Changing a nanobody against Replication protein A 14 kDa subunit B-like from Rubus argutus

Target sequence, possibly a single domain of the protein: MDTSNPSVFVNAELLRLYVGRQVRAVIQVVQSDPGIVIGKSTDDIQLIVKGTPPFPLTKFVEVIGIADSDKSIQASIWNNFGDSIDMHAYNQLCQLANGEFKHLFI

Starting nanobody, numbered sequentially along the chain: EVQLVESGGGLVQPGGSLRLSCTASGMSSGLNIMGWYRQAPGNQRELAATITDRGSTNYADSVKGRFTISRDKNTVYLQMNSLKPEDTAVYYCHLDLISRSYKIDEYWGQGTQVTVSS

The predicted pose of the binder on its target:
Amino acid sequence: MDTSNPSVFVNAELLRLYVGRQVRAVIQVVQSDPGIVIGKSTDDIQLIVKGTPPFPLTKFVEVIGIADSDKSIQASIWNNFGDSIDMHAYNQLCQLANGEFKHLFI
Amino acid sequence: EVQLVESGGGLVQPGGSLRLSCTASGMSSGLNIMGWYRQAPGNQRELAATITDRGSTNYADSVKGRFTISRDKNTVYLQMNSLKPEDTAVYYCHLDLISRSYKIDEYWGQGTQVTVSS
Repeated sequence: MDTSNPSVFVNAELLRLYVGRQVRAVIQVVQSDPGIVIGKSTDDIQLIVKGTPPFPLTKFVEVIGIADSDKSIQASIWNNFGDSIDMHAYNQLCQLANGEFKHLFI
Repeated sequence: EVQLVESGGGLVQPGGSLRLSCTASGMSSGLNIMGWYRQAPGNQRELAATITDRGSTNYADSVKGRFTISRDKNTVYLQMNSLKPEDTAVYYCHLDLISRSYKIDEYWGQGTQVTVSS
């Protein structure tokens, strides 16, 4: 992972625009299987996250990794965000980061 | 080849109920997610409800407590109760098949219209 470039904040709808790039997404965990986590993104759309978390996940997690399809992320970094967060606020951040102020975030 | 066939849509009065069904033919066993997305005129398609091969469910906040998704093998059902005019949309059956190499194959049904109107 190239740590010299900032990760792009995305929700599930935005992911298709960043295939092949490093992204940052917040999900609510729906199901955890070996090597895969199914999550609900901040826009209520499901994301598929590939990888094995190094610790038990809380209800909400942030993942950082490479968007490897229009609906999946190959995760490198997992951050537990606990069991209660403001998903609406995070979705608004994703929209801001990809709208008219995009140049301030990348 | 995988095909998804929806049924059960129609016209219903506010407060009424409908039950949608969708059968996936040609689907291999394994990790998968089935469910419904919906699209009202002029809007983006949005998730309504999904259920995994192991029975884990996900609901949009707008339908929680009113819609119930359930599953019998390759057939999923959406019980829609306490319907509101805002639920008017085309409901599309959706399937994500996840291979052992974690490739995702996506399939959509033809859509079934649900209209909630007095």

All structures and binding outcomes described here come from computational prediction, not laboratory measurement.

Step 1. Once I98V is made in the starting design, the predicted interaction with the target is undermined. The binder's Ile98, in CDR3, rests against the target's Ile36 and Ile48, two hydrophobic strand residues. Valine is one carbon shorter and may not reach both as well, although the variant cannot be placed reliably enough to check. The starting design remains the running best.

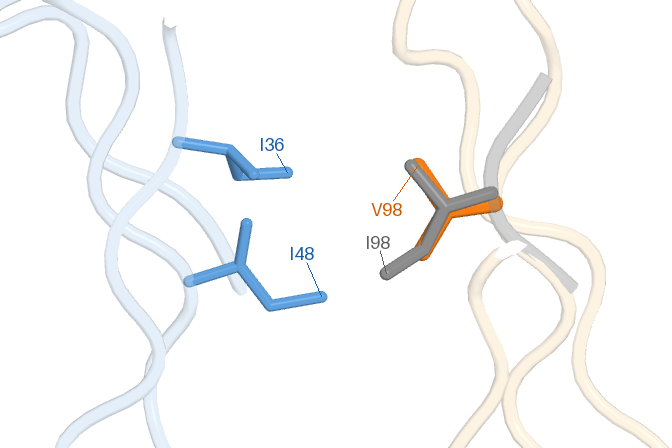
I98V beside the target's Ile36 and Ile48, with the old side chain in gray, the new one in orange and target residues in blue. Here and below, any dashes link polar atoms that lie close in one sampled model; a bond that most other predictions lack is treated as absent in the text.

Step 2. As long as Y59L and D96E are included, the binder is expected to underperform the running best by a wide margin. Its Tyr59, in CDR2, only grazes the target's Lys40, while Asp96, in CDR3, lies against the target's Lys71 and forms a salt bridge with it. Glutamate keeps the charge but carries it farther out, which could spoil that pairing. The variant has no dependable binding position, and neither change can be blamed individually. Both are dropped.

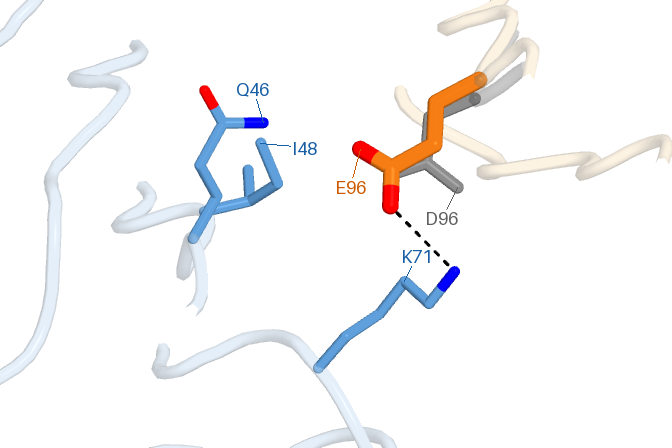
D96E with the target's Gln46, Ile48 and Lys71.

Step 3. Modeling suggests that R54S with I104L, versus the running best, greatly loosens binding. The binder's Arg54, in CDR2, touches the target's Gln31, hydrogen-bonds to the backbone of Ser32 and forms a salt bridge with Asp33. Ile104, in CDR3, leans on the target's Ile48 and Lys71. Serine lacks arginine's reach and charge, and leucine branches at a different carbon from isoleucine. Either could matter, and the variant's placement is too uncertain to say more. Neither is kept.

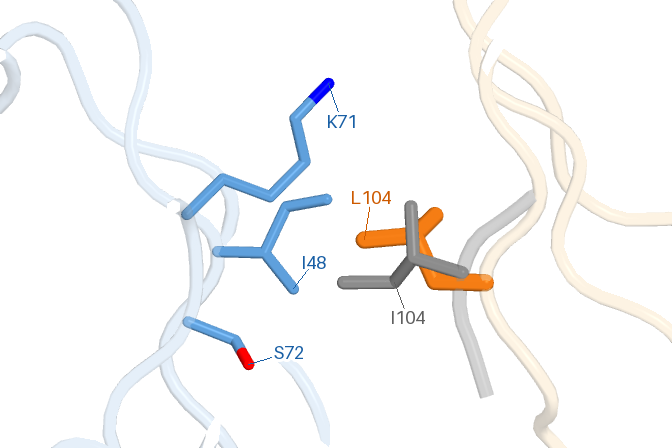
I104L, laid onto the earlier design's pose, with the target's Ile48, Lys71 and Ser72.

Step 4. Predicted engagement of the target by the I104M variant wanes sharply. Here the binder's Ile104 is changed alone, and no convincing arrangement of the complex emerges. Methionine is also hydrophobic, but it is unbranched and flexible, so the space beside the target's Ile48 and Lys71 probably calls for a particular shape as well as a nonpolar surface. Ile104 stays.

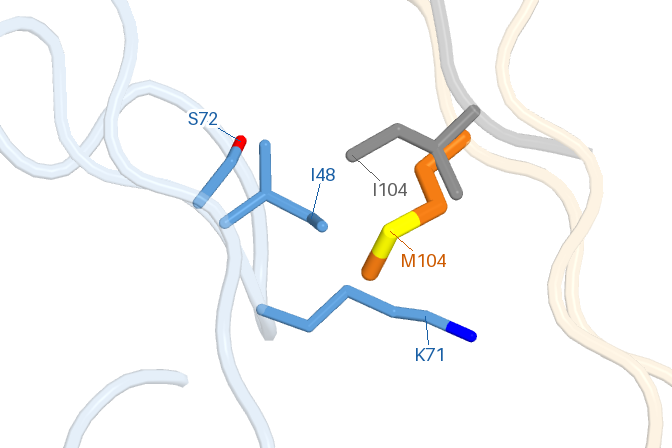
I104M with the target's Ile48, Lys71 and Ser72.

Step 5. The variant carrying R100S and Y102R, both in CDR3, is predicted to be a better binder than the running best. Binder position 100 makes no lasting contact as either arginine or serine. Arg102, like the tyrosine before it, lies along the target's Gly35, Ile36 and Lys50 and hydrogen-bonds to Lys50 through its own backbone, though tyrosine's hydrogen bond to the backbone of Pro34 is absent in this model. Elsewhere, the binder's Leu31 gains contact with the target's Asp33. These shifts do not clearly explain the gain or show which change produces it. Both are carried forward.

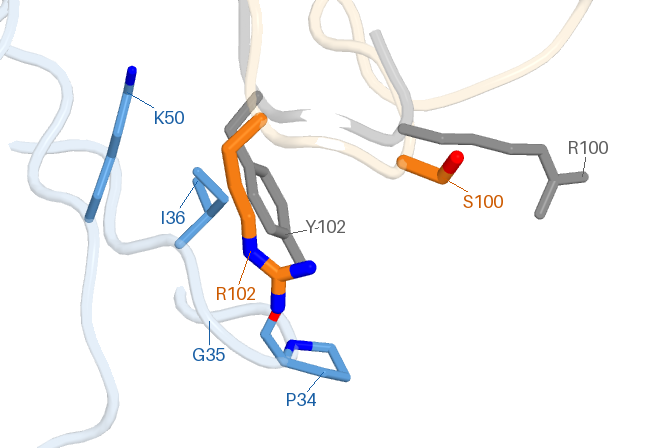
Y102R and R100S with the target's Pro34, Gly35, Ile36 and Lys50.

Step 6. In the model, the S56K variant seems to bind the target more strongly than the running best. The binder's Ser56, in CDR2, just brushes the target's Val30 and Gln31, whereas lysine settles against Val30. No salt bridge appears, so the benefit plausibly comes from lysine's long hydrocarbon stem covering a nonpolar residue that serine can hardly reach. S56K joins the running best.

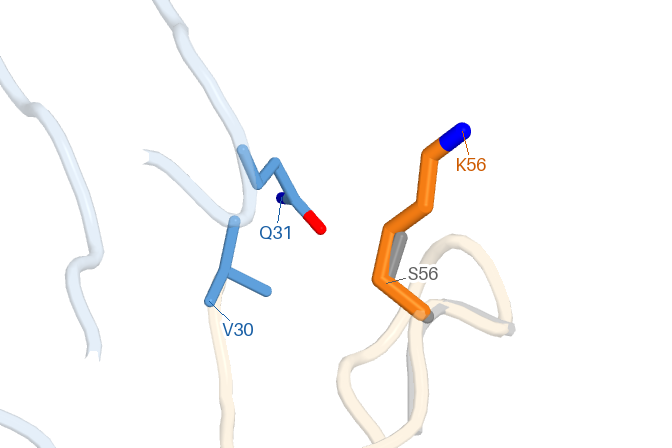
S56K with the target's Val30 and Gln31.

Step 7. Once D53R and N58D are made in CDR2, the predicted interaction is severely undermined. In the running best, the binder's Asp53 hydrogen-bonds to the target's Gln31. Asn58 sits against the target's Lys40 and hydrogen-bonds both to it and to the backbone of Asp44. Arginine at 53 adds bulk and reverses the charge, while aspartate at 58 gives up asparagine's hydrogen-bond donor. The variant finds no reliable position, the two effects cannot be separated, and both changes are discarded.

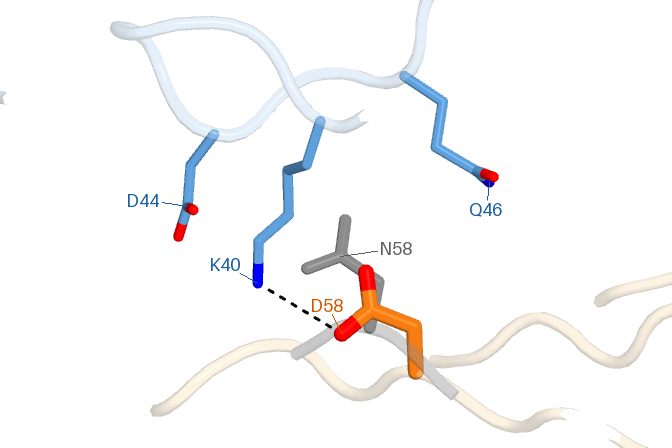
N58D with the target's Lys40, Asp44 and Gln46.

Step 8. With R54G and N58D included, the binder is expected to fall far short of the running best. Its Gly54 keeps only a faint touch on the target's Gln31, and arginine's salt bridge to Asp33 is gone. Asp58 does form a salt bridge with the target's Lys40, but loses the hydrogen bond to the backbone of Asp44. A new charge pair therefore need not make up for what is given away, although the cost of each change is unresolved. Neither is retained.

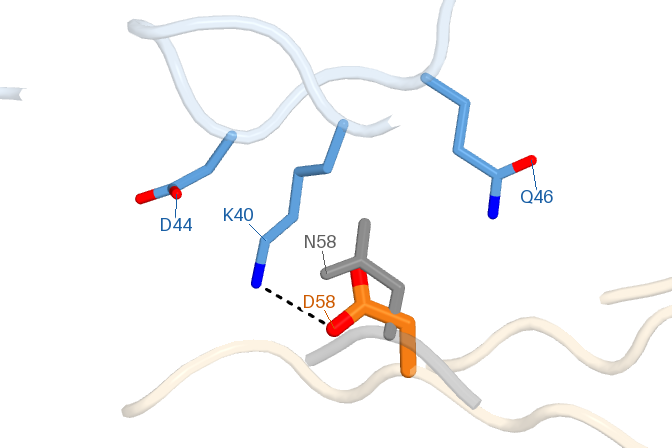
N58D with the target's Lys40, Asp44 and Gln46.

Step 9. Modeling suggests that I98D, versus the running best, loosens binding drastically. The change puts a charged binder side chain where isoleucine meets the target's Ile36 and Ile48. Burying a carboxylate against hydrocarbon strips away its water without offering a partner in return, a likely reason why the variant cannot be docked with any certainty. The change is rejected.

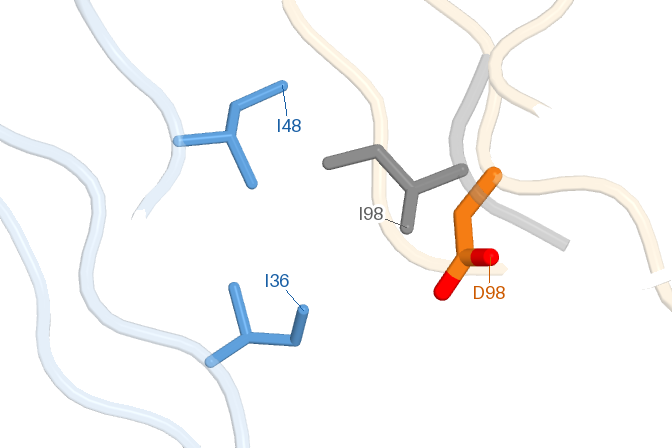
I98D, laid onto the earlier design's pose, with the target's Ile36 and Ile48.

Step 10. Computed engagement of the target by the I98F variant falls steeply. Phenylalanine keeps binder position 98 hydrophobic, but its broad, rigid ring may not fit against the target's Ile36 and Ile48, and again no trustworthy placement results. With smaller, charged and larger replacements all faring worse, this spot appears to select for isoleucine's size and shape. Ile98 stays.

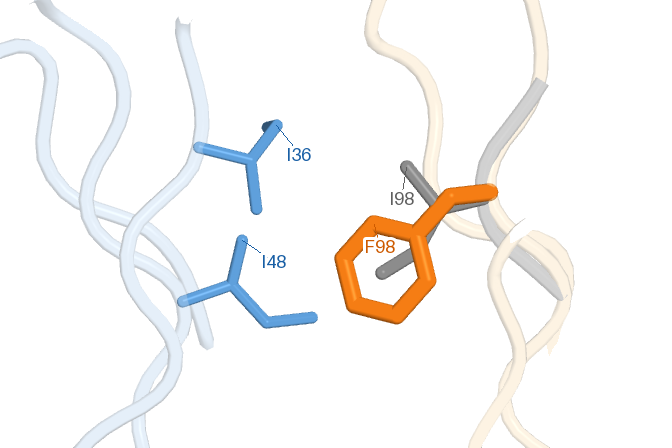
I98F, laid onto the earlier design's pose, with the target's Ile36 and Ile48.

Step 11. The L31V variant is a better predicted binder than the running best. The binder's Leu31, in CDR1, touches the target's Asp33 and Ile36, while valine keeps Asp33 and trades Ile36 for Ile38. Two other contacts lapse: binder Ile33 with target Ile48, and the side-by-side packing of binder Arg102 with target Lys50. The compact valine may let CDR1 sit more comfortably on the strand, which would make fit more important than sheer extent of contact. L31V is carried forward.

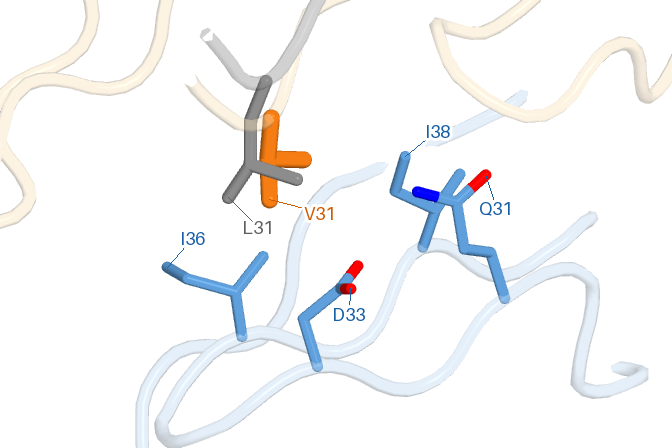
L31V with the target's Gln31, Asp33, Ile36 and Ile38.

Step 12. The R102N variant seems, by prediction, to bind about as strongly as the running best. By now the binder's Arg102 hydrogen-bonds to the backbone of the target's Pro34 and lies against Gly35 and Ile36. Asparagine loses all of this and keeps only the hydrogen bond from its own backbone to the target's Lys50. That bond is common to tyrosine, arginine and asparagine, suggesting that the main chain may do the useful work here. With no gain, Arg102 is retained.

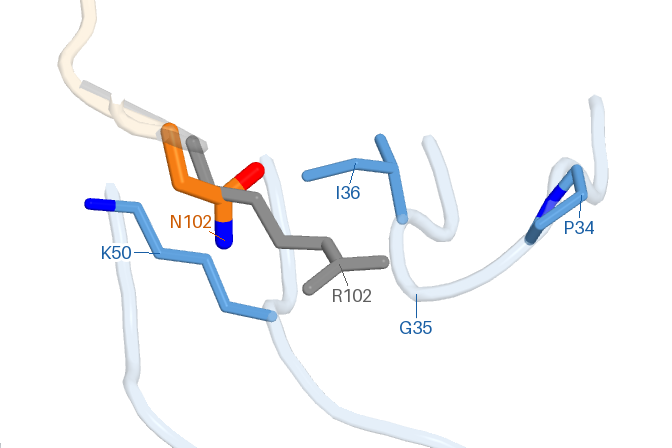
R102N with the target's Pro34, Gly35, Ile36 and Lys50.

Step 13. Once D53L is made, the modeled interaction is greatly weakened. Leucine cannot reproduce the hydrogen bond from the binder's Asp53 to the target's Gln31, and it finds no stable contact of its own. Its neighbors shift too: binder Thr52 and Lys56 come against Gln31, and Ile33 against the target's Gln46. Meanwhile binder Val31 leaves the target's Asp33, and Asn58 loses its bond to the Asp44 backbone. The aspartate probably helps hold CDR2 in register, and it stays.

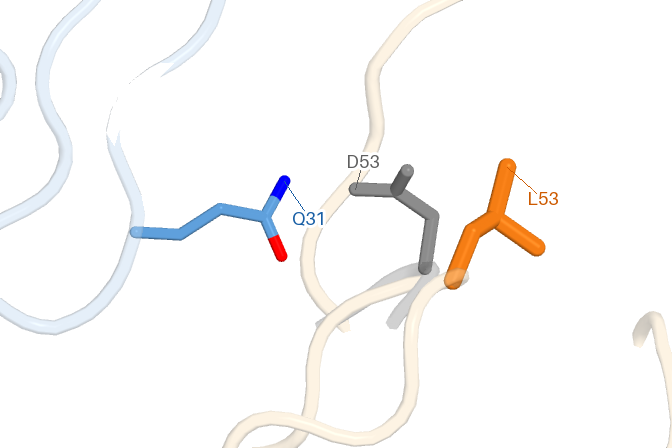
D53L with the target's Gln31.

Step 14. As long as T50S and R54L are included, the binder is predicted to underperform the running best badly. Its Thr50, in CDR2, hydrogen-bonds to the target's Gln46, and serine keeps the hydroxyl while losing a methyl group. Leucine at 54 removes the charge that pairs with the target's Asp33. The variant's position is too doubtful to show which contacts survive, and this pair alone cannot assign blame. Both changes are dropped.

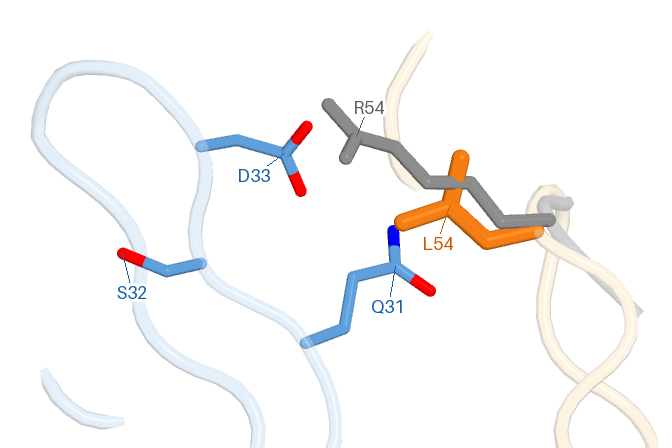
R54L, laid onto the earlier design's pose, with the target's Gln31, Ser32 and Asp33.

Step 15. Modeling suggests that R54L alone, versus the running best, greatly loosens binding. It too leaves the binder without a well-defined position, so it could account for the previous result, and the effect of T50S remains unknown. Leucine might still touch the target's Gln31, but it cannot form a salt bridge with Asp33. Serine and glycine share that shortcoming, which points to arginine's long, positive side chain as the needed feature. Arg54 stays.

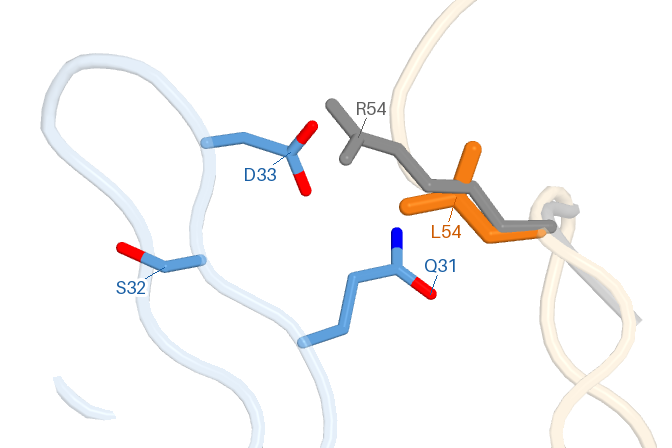
R54L, laid onto the earlier design's pose, with the target's Gln31, Ser32 and Asp33.

Step 16. Predicted engagement of the target by the V31Y variant wanes markedly. The binder's Tyr31 still touches the target's Asp33, but meets Ile36 in place of Ile38, as leucine did. Binder Ile33 gains contact with the target's Gln46 and Ile48, and Thr52 with Gln31. However, binder Asp53 loses its hydrogen bond to Gln31, and Arg102 parts from the target's Gly35. The bulky ring probably displaces the surrounding loops, consistent with valine outperforming the larger leucine. Val31 is kept.

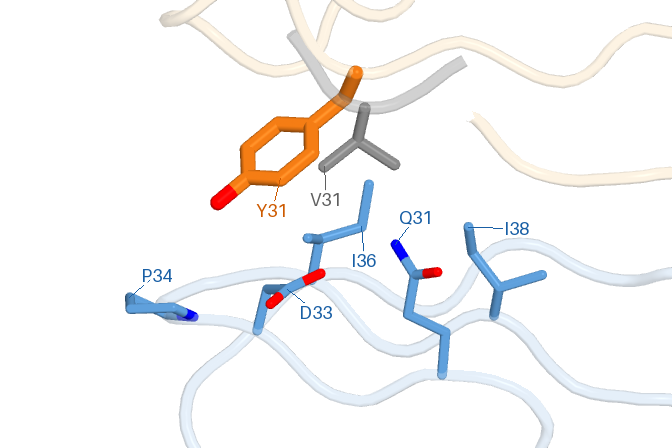
V31Y with the target's Gln31, Asp33, Pro34, Ile36 and Ile38.

Step 17. The variant with I33A and I104D is predicted to be a much worse binder than the running best. The binder's Ile33, in CDR1, covers the target's Ile38, and Ile104 rests against the target's Ile48 and Lys71. Alanine removes most of one hydrophobic side chain. Aspartate might in principle pair with Lys71, but it also brings charge up to the nonpolar Ile48. No credible complex is obtained, the two effects are not separable, and neither change is kept.

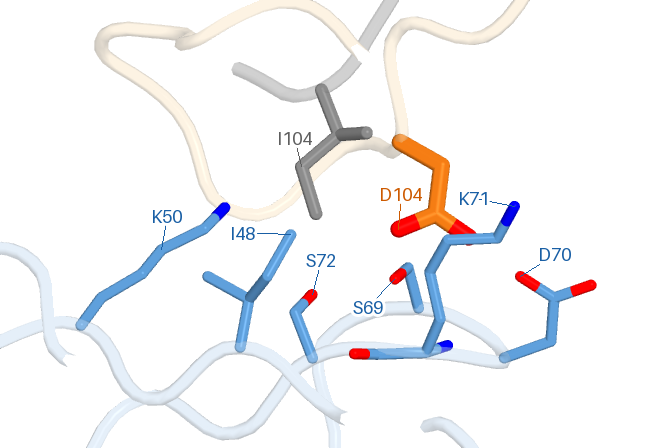
I104D, laid onto the earlier design's pose, with the target's Ile48, Lys50, Ser69, Asp70, Lys71 and Ser72.

The best design overall comes from step 11 and carries L31V, S56K, R100S and Y102R. It is predicted to bind far better than the starting nanobody, with moderate confidence in the modeled interface.

Final sequence: EVQLVESGGGLVQPGGSLRLSCTASGMSSGVNIMGWYRQAPGNQRELAATITDRGKTNYADSVKGRFTISRDKNTVYLQMNSLKPEDTAVYYCHLDLISSSRKIDEYWGQGTQVTVSS

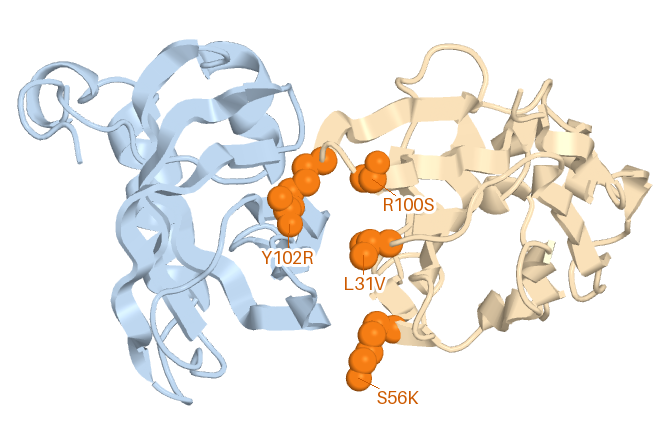
The whole final complex, with the target in pale blue, the binder in pale orange and the side chains that differ from the start as orange spheres.

Against this target, the predictions favor closely fitted, branched hydrophobic side chains over the strand residues Ile36, Ile38 and Ile48. The binder supplies these with isoleucines at 33, 98 and 104 and a small valine at 31. The evidence is most direct at 31, 98 and 104, where changes were made singly. A long side chain at binder position 56, here lysine, usefully extends the coverage to the target's Val30.

Around that patch, the predictions favor matched polar partners. The binder's Arg54 pairs with the target's Asp33, and Asp53 hydrogen-bonds to Gln31, and replacing either alone with leucine is very costly. The final model also has binder Thr52 bonded to the target's Gln31, Thr50 to Gln46 and Asn58 to the Asp44 backbone, with Asp96 and Glu106 flanking the target's Lys71, though none of these was tested in isolation. Binder position 102 accepts arginine or asparagine, both keeping the backbone bond to the target's Lys50.

The predictions argue against aromatic bulk at binder positions 31 and 98, charge or a shorter side chain at 98, flexible methionine at 104, and nonpolar replacements at 53 and 54.